User: A phenylalanine sits on one of my target's helices, with an arginine about a turn away on either side. The target is an osmotic signal transduction related protein from Oscillochloris, or possibly one domain of it.

Target sequence: MTENPSNPADEIVYPEQINTDFLMALFQNAYLKVSRDDVGDIFLKENFTTWIFPQEDGLQIRFMAQFKANLDLPRIPKLEYANMICDRMKLLRAYVDADDDIGFDYHLLVEGGITKRNIVFALRTFINYVQVALQRDTENVIS

Starting 65-residue minibinder: RDEAFEEVKEYLEFWMEFYAENGPLTEDNKEMLLDFIEMMAQFLGLTEEEVEELKDIVEDFFEEH

Predicted complex (target, then binder):
Amino acid sequence: MTENPSNPADEIVYPEQINTDFLMALFQNAYLKVSRDDVGDIFLKENFTTWIFPQEDGLQIRFMAQFKANLDLPRIPKLEYANMICDRMKLLRAYVDADDDIGFDYHLLVEGGITKRNIVFALRTFINYVQVALQRDTENVIS
Amino acid sequence: RDEAFEEVKEYLEFWMEFYAENGPLTEDNKEMLLDFIEMMAQFLGLTEEEVEELKDIVEDFFEEH
Repeated sequence: MTENPSNPADEIVYPEQINTDFLMALFQNAYLKVSRDDVGDIFLKENFTTWIFPQEDGLQIRFMAQFKANLDLPRIPKLEYANMICDRMKLLRAYVDADDDIGFDYHLLVEGGITKRNIVFALRTFINYVQVALQRDTENVIS
Repeated sequence: RDEAFEEVKEYLEFWMEFYAENGPLTEDNKEMLLDFIEMMAQFLGLTEEEVEELKDIVEDFFEEH
């Protein structure tokens, strides 16, 4: 089985190509409805907002979703939730920030090159894991 | 030959099983998978027949569970 080099999804992306303009075009060509905010950061709004950041001069791409915490609960249940998510889910880092807000992120390694297909699937996979993480918030630590 | 179809099918099967293990299946779960199929149809060049087969797999799974 031979690779089809004319398929855009199989094109390899290297770190020096990574910037917000490049990622916008990549995701738009994958038929994702990405937008930019006032400072130029890329986001995708579905059931929740996912942010997409080039990191470390293109060596990584960060996907991130952040949620307001339930202010009626103390910090320990939020930390227990974040730990449970890290224990149960793959690819996600779950954390409670200094403001008690709950975040999820994933840093996709670009160093060495990856296909556009891998970038699109990684974003989709991140979103799917966050969706499940939200469904697992049985104590409502997220408001 | 059918690399893209099998790749998408395996992805759907993984996520359907994972959703079922992690709580009751929801309409949002199903909708996300159906949207993924349509996106991949355009991105990877799936045929209409392949798209319908993948959608049937998802619909059957959600009816069964």

How do they meet?

Model: Every structure here is a model, and every verdict on binding is computed from it rather than measured. That phenylalanine, F121, lies on a target face running from K116 to R136, which two binder helices cover. Each step is compared with the incumbent, the best design so far.

User: What does E7Y do? In the binder's first helix, E7 forms a salt bridge with target R117 and rests against F121.

Model: It is predicted to weaken binding, so the starting design stays. The variant has no reliable pose, but tyrosine cannot supply the negative charge that pairs with R117, which may explain the loss.

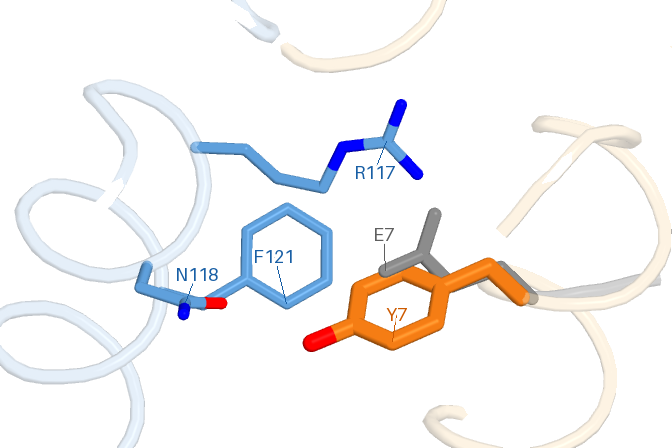
E7Y beside target R117 and F121, with the old side chain gray, the new one orange and target residues blue. Throughout, dashed lines are the polar contacts of just the one model drawn; the discussion ignores those that don't recur across predictions.

User: And M39Q, in the second helix? The methionine packs against target L32 and R124.

Model: Predicted affinity is much higher, and this becomes the incumbent. Q39 lies against target Y31, while binder Y19 gains a hydrogen bond to target N128 and binder D28 reaches target N47. An amide may suit this spot, near exposed backbone and an arginine, better than methionine, though Q39 shows no hydrogen bond in this model.

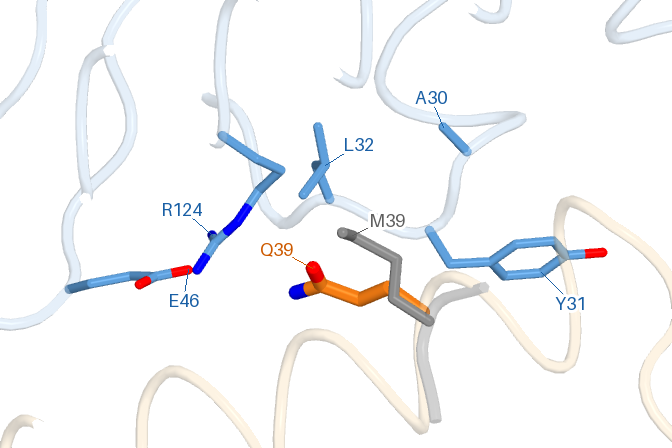
M39Q with target Y31, L32 and R124.

User: Take Q42W with L44Y. In the second helix, Q42 touches target Y31 and L44 touches F121.

Model: The pair is predicted to destabilize the complex severely and is dropped. No dependable pose emerges. Two bulky rings may crowd this end of the interface, but their effects cannot be separated.

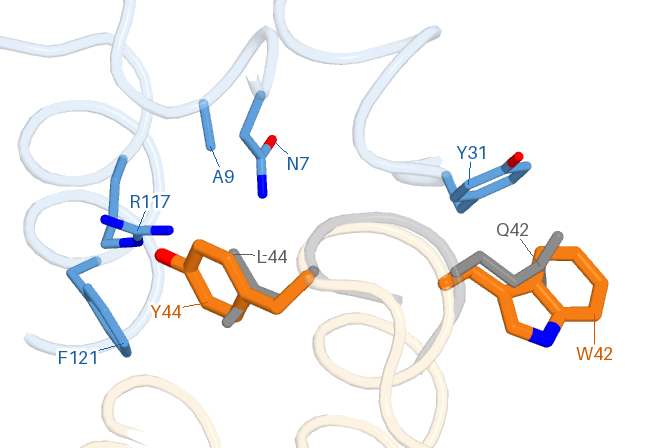
Q42W and L44Y near target Y31, R117 and F121.

User: What about E7F and Q39H? E7 pairs with target R117, and Q39 leans on target Y31.

Model: This is a far poorer predicted binder. F7 packs against R117 and F121, and H39 touches target Y31 and L32, hydrogen bonding to the Y31 backbone. However, the salt bridge is gone, as are hydrogen bonds from binder Y11 to target T125 and binder Y19 to target N128. The new contacts apparently do not compensate.

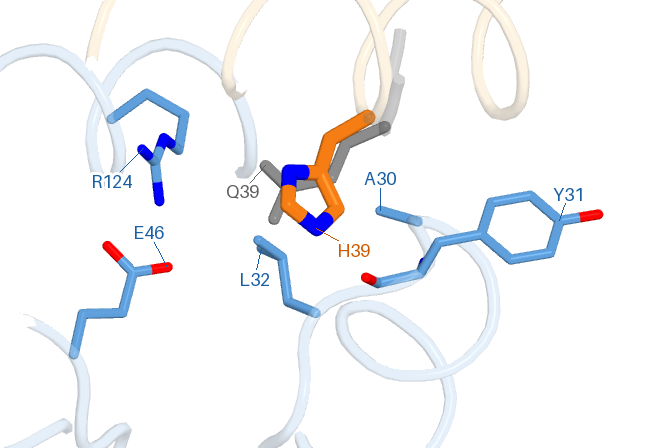
Q39H with target Y31, L32 and R124.

User: D28E lengthens an acid in the second helix, where D28 touches target N47. How does it fare?

Model: It underperforms in silico and is set aside. E28 trades N47 for a hydrogen bond to target Q131, and binder Y11 loses a hydrogen bond to target T125. The extra reach may shift the fit unfavorably.

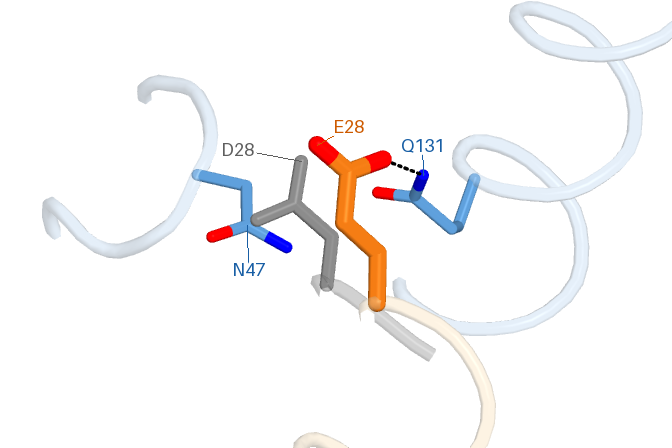
D28E with target N47 and Q131.

User: Consider F18W with Q39K. F18, in the first helix, sits against target M89, Y129 and V132, and Q39 against Y31.

Model: Predicted affinity is much lower, with no trustworthy pose. Tryptophan may be too large for that hydrophobic patch, and lysine would bring positive charge near target R124. Either could be responsible.

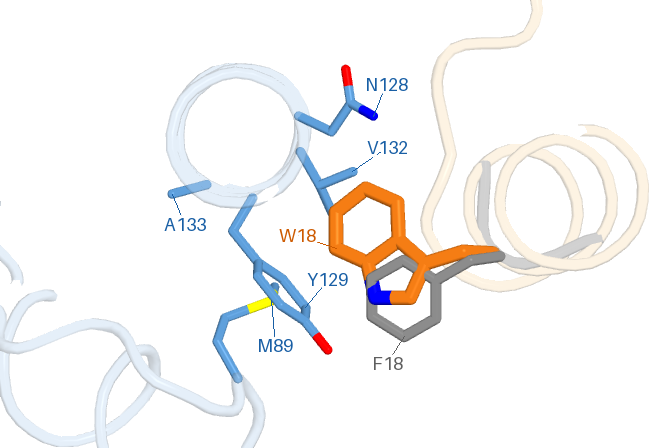
F18W, laid onto the earlier design's pose, with target M89, Y129 and V132.

User: And T26S with F43L? Loop residue T26 only grazes target Q131 and Q135, while F43, in the second helix, contacts target A9, A30, K116, R117 and V120.

Model: Together they are predicted to weaken binding greatly, and the binder's placement becomes uncertain. Leucine may underfill the space the ring occupies, though T26S could contribute too.

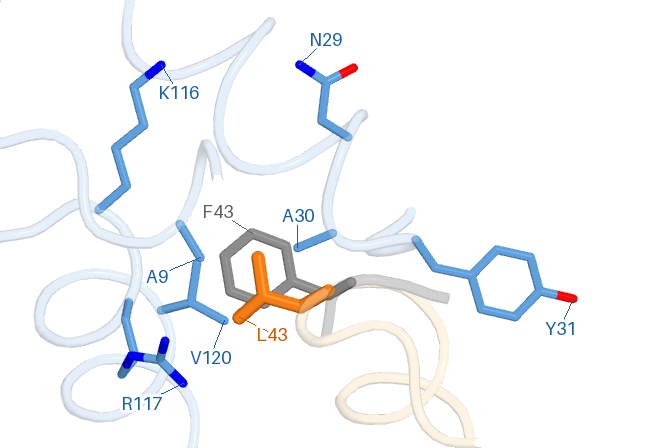
F43L among target A9, A30, K116, R117 and V120.

User: What happens with E7F and D28N? They replace the acid paired with target R117 and the acid touching target N47.

Model: The variant underperforms badly in silico. N28 hydrogen bonds to target N47 and Q131, while F7 keeps only its contact with F121. Every variant that replaces E7 with a ring falls behind, which suggests the salt bridge matters, although only E7Y tests that position alone.

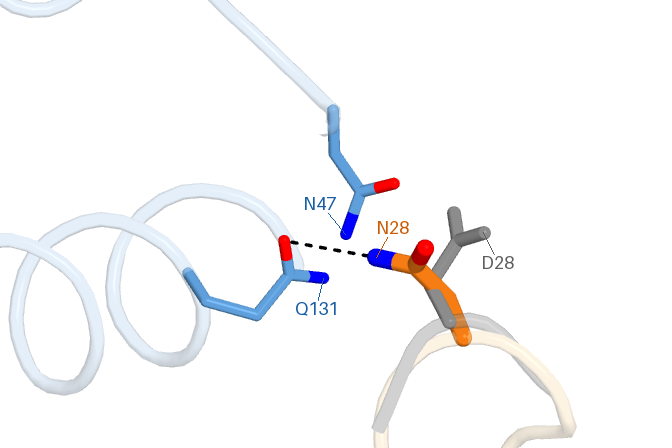
D28N with target N47 and Q131.

User: Y11F and Y19F remove two hydroxyls from the first helix. Y11 packs on target F121 and hydrogen bonds to T125 and N128; Y19 hydrogen bonds to N128 and touches V132.

Model: This is a better predicted binder, and both substitutions join Q39 in the incumbent. F11 packs against target F121 and R124, F19 against N128 and V132, and binder M32 regains contact with N128. Burying a hydroxyl costs its bonds to water, and the tyrosines' hydrogen bonds may not repay that cost. The credit belongs to the pair.

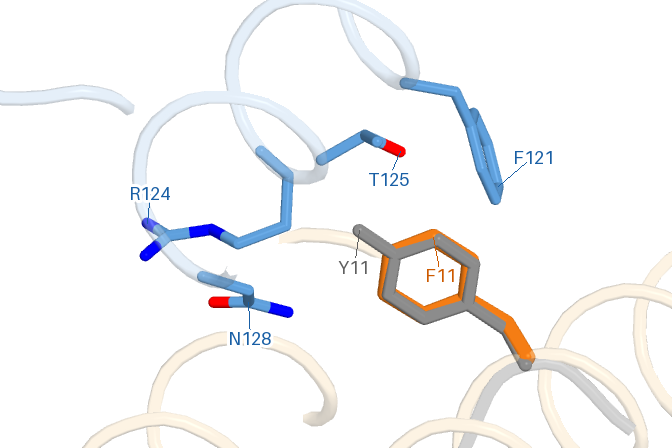
Y11F with target F121, R124, T125 and N128.

User: How about A20L with F36I? A20, in the first helix, has no steady target contact, and F36, in the second, packs against target F121 and R124.

Model: They are predicted to stabilize the complex, and both carry forward. L20 makes no steady contact either, and I36 keeps only R124. Binder D28 leaves target N47, but Q39 now hydrogen bonds to target R124 and the A30 backbone, and touches target L32. The smaller residue at 36 may let Q39 settle in, though an effect of L20 on the binder's own fold is also possible.

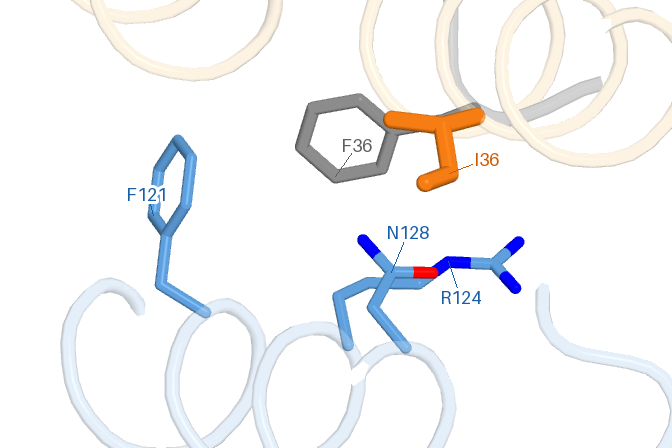
F36I with target F121, R124 and N128.

User: Then F18Y with I36L? F18 contacts target M89, Y129 and V132, and I36 contacts R124.

Model: Predicted affinity drops sharply, so the incumbent stands. L36 still touches R124, while Y18 keeps Y129 and V132 but loses M89. A hydroxyl may fit that hydrophobic patch poorly, though the changed branching at 36 could matter as well.

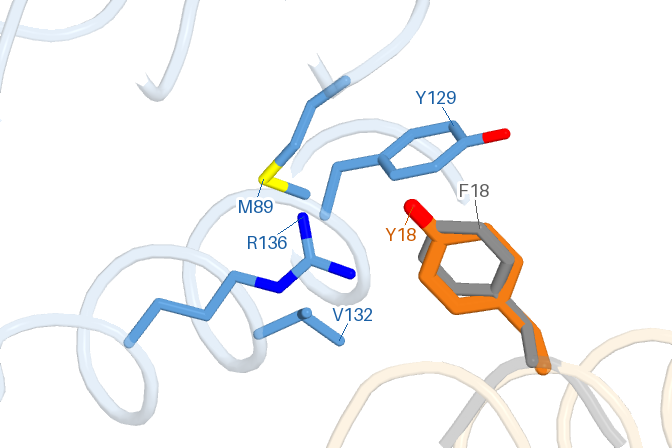
F18Y with target M89, Y129 and V132.

User: What of F11V with D35N? F11 lies against target F121 and R124, and D35, in the second helix, just brushes R124.

Model: They are predicted to destabilize the complex strongly, and no convincing pose remains. Valine lacks the reach of a ring and favors helices less, while D35N removes a negative charge near an arginine. Both are plausible costs.

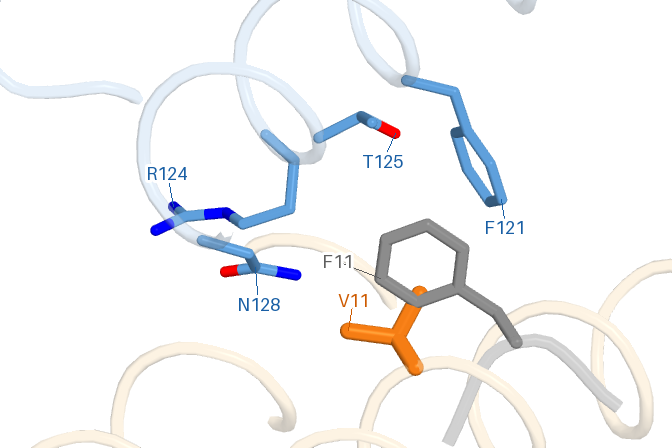
F11V with target F121, R124, T125 and N128.

User: Suppose Q42N comes with F43D. Q42 touches target Y31, and F43 touches A9, A30, R117 and V120.

Model: That makes a much poorer predicted binder, with no well-defined pose. Despite the nearby arginine, a short charged side chain probably cannot replace a ring against alanines and valine. The share due to Q42N is unknown.

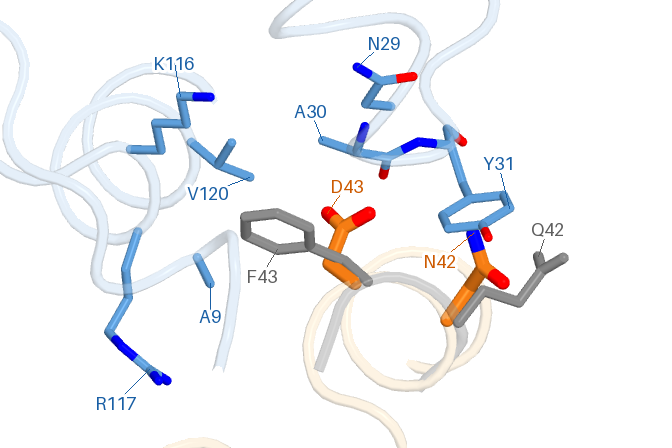
Q42N and F43D, laid onto the earlier design's pose, with target A30, Y31, R117 and V120.

User: Does M32Q change things? In the second helix, M32 packs against target I127, N128 and Q131.

Model: It is predicted to weaken binding substantially. Q32 hydrogen bonds to N128 and still touches Q131, but loses I127, so hydrophobic packing seems worth more here than the new bond. The same exchange that helps at binder position 39 hurts in these surroundings.

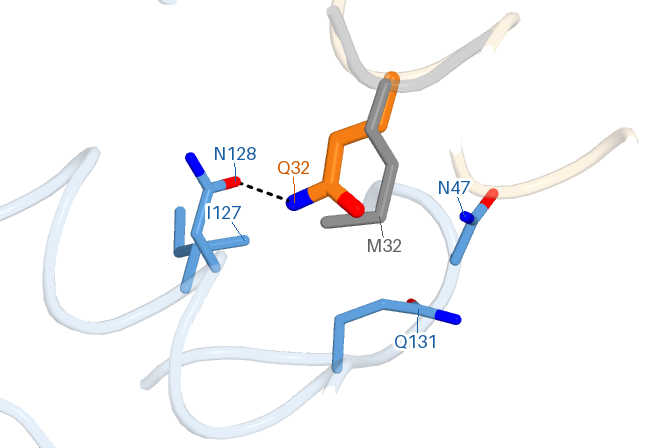
M32Q with target I127, N128 and Q131.

User: And M40K? This second-helix methionine rests on target V120 and F121.

Model: It underperforms by a wide margin in silico, and the model cannot place it with confidence. Lysine would probably bury a charge against hydrophobic residues, close to the like charge of target R124.

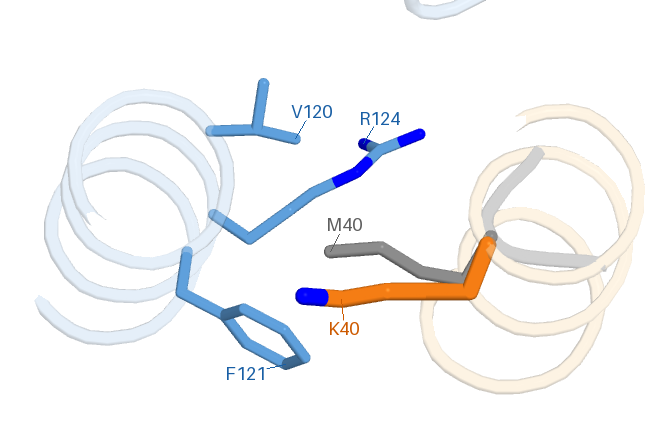
M40K, laid onto the earlier design's pose, with target V120, F121 and R124.

User: What does F19S do? The ring covers target N128 and V132.

Model: Predicted affinity is far lower. S19 hardly reaches V132, and binder Q39 loses its hydrogen bond to target R124, although binder L44 picks up target N7 and R117. Serine is polar and small, and the lost coverage is the likely cost.

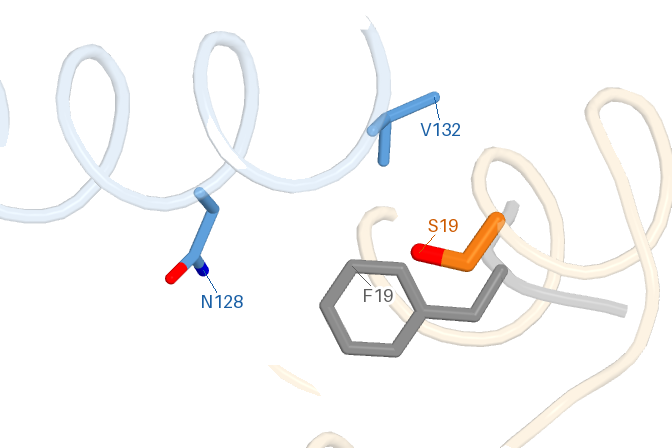
F19S with target N128 and V132.

User: What about Q39G? Q39 hydrogen bonds to target R124 and the A30 backbone, and packs against Y31 and L32.

Model: The substitution is predicted to destabilize the complex markedly, leaving the pose unresolved. Glycine has no side chain to make those contacts, and it may also loosen the helix.

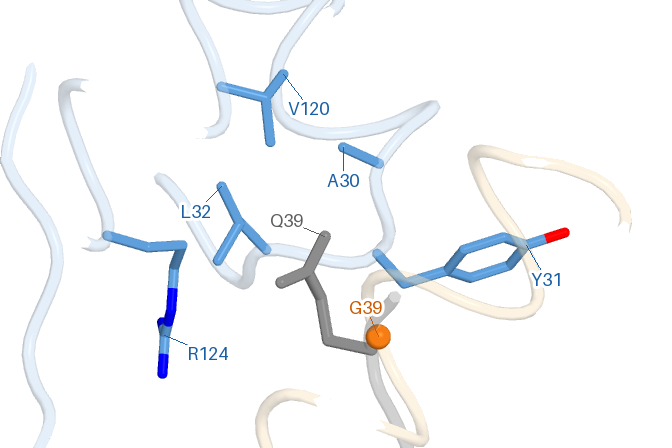
Q39G with target A30, Y31, L32 and R124.

User: And N22D with F43G? N22, in the first helix, touches target V132 and R136 and hydrogen bonds to the latter. F43 sits against target A9, A30, R117 and V120.

Model: This is a far poorer predicted binder, without a credible pose. Aspartate could in principle pair with R136, but glycine would leave the ring's space empty. Every variant lacking F43 does badly, which points to that ring, although each carries a second substitution.

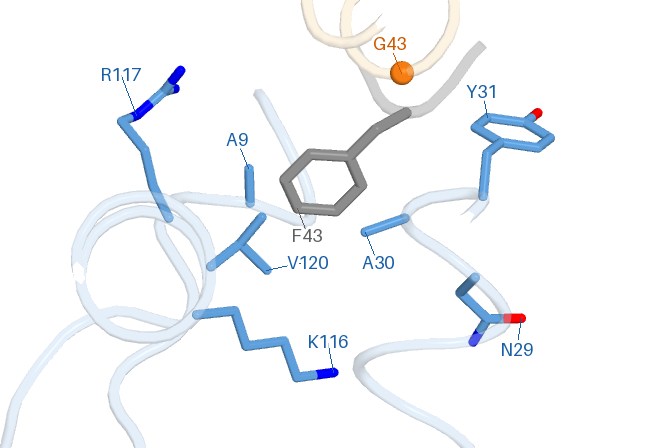
F43G among target A9, A30, R117 and V120.

User: Which design comes out best overall, and what does this target want?

Model: The best carries Y11F, Y19F, A20L, F36I and M39Q. Its modeled interface is confident, and its predicted affinity is much higher than that of the start.

Final sequence: RDEAFEEVKEFLEFWMEFFLENGPLTEDNKEMLLDIIEQMAQFLGLTEEEVEELKDIVEDFFEEH

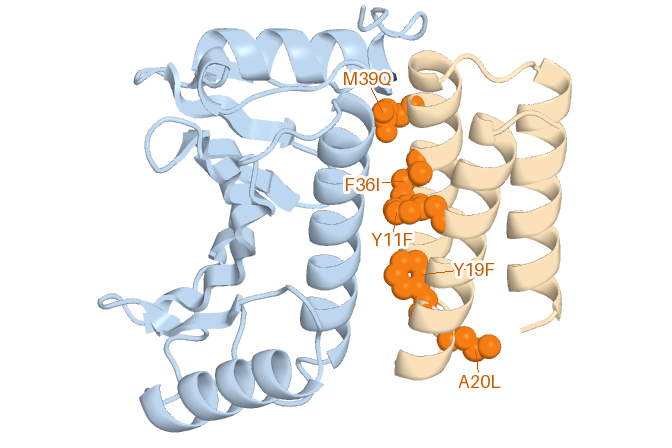
The final complex, with the target pale blue, the binder pale orange and side chains that differ from the start as orange spheres.

The predictions favor a hydrophobic binder face with a few well-placed polar groups. Along the first helix, they favor phenylalanine at 11 against target F121 and R124, at 18 against M89, Y129 and V132, and at 19 against N128 and V132. Binder W15 packs among these target residues on N128 and Y129, but is never varied. Along the second helix, they favor methionine at 32 against target I127, methionine at 40 against V120 and F121, and phenylalanine at 43 against A9, A30, R117 and V120. Isoleucine at 36 is favored in company with L20.

The polar positions with the clearest support are binder E7, paired with target R117, and binder Q39, bridging target R124 and the A30 backbone.

The predictions disfavor shrinking the rings at 11, 19 and 43, putting polar or charged groups at 32 or 40, and exchanging E7 for a ring. Extra bulk at 18, 42 and 44 also looks unfavorable, though that evidence, like the evidence at 11 and 43, comes from paired substitutions. On this surface, an added hydrogen bond is not predicted to make up for lost hydrophobic packing.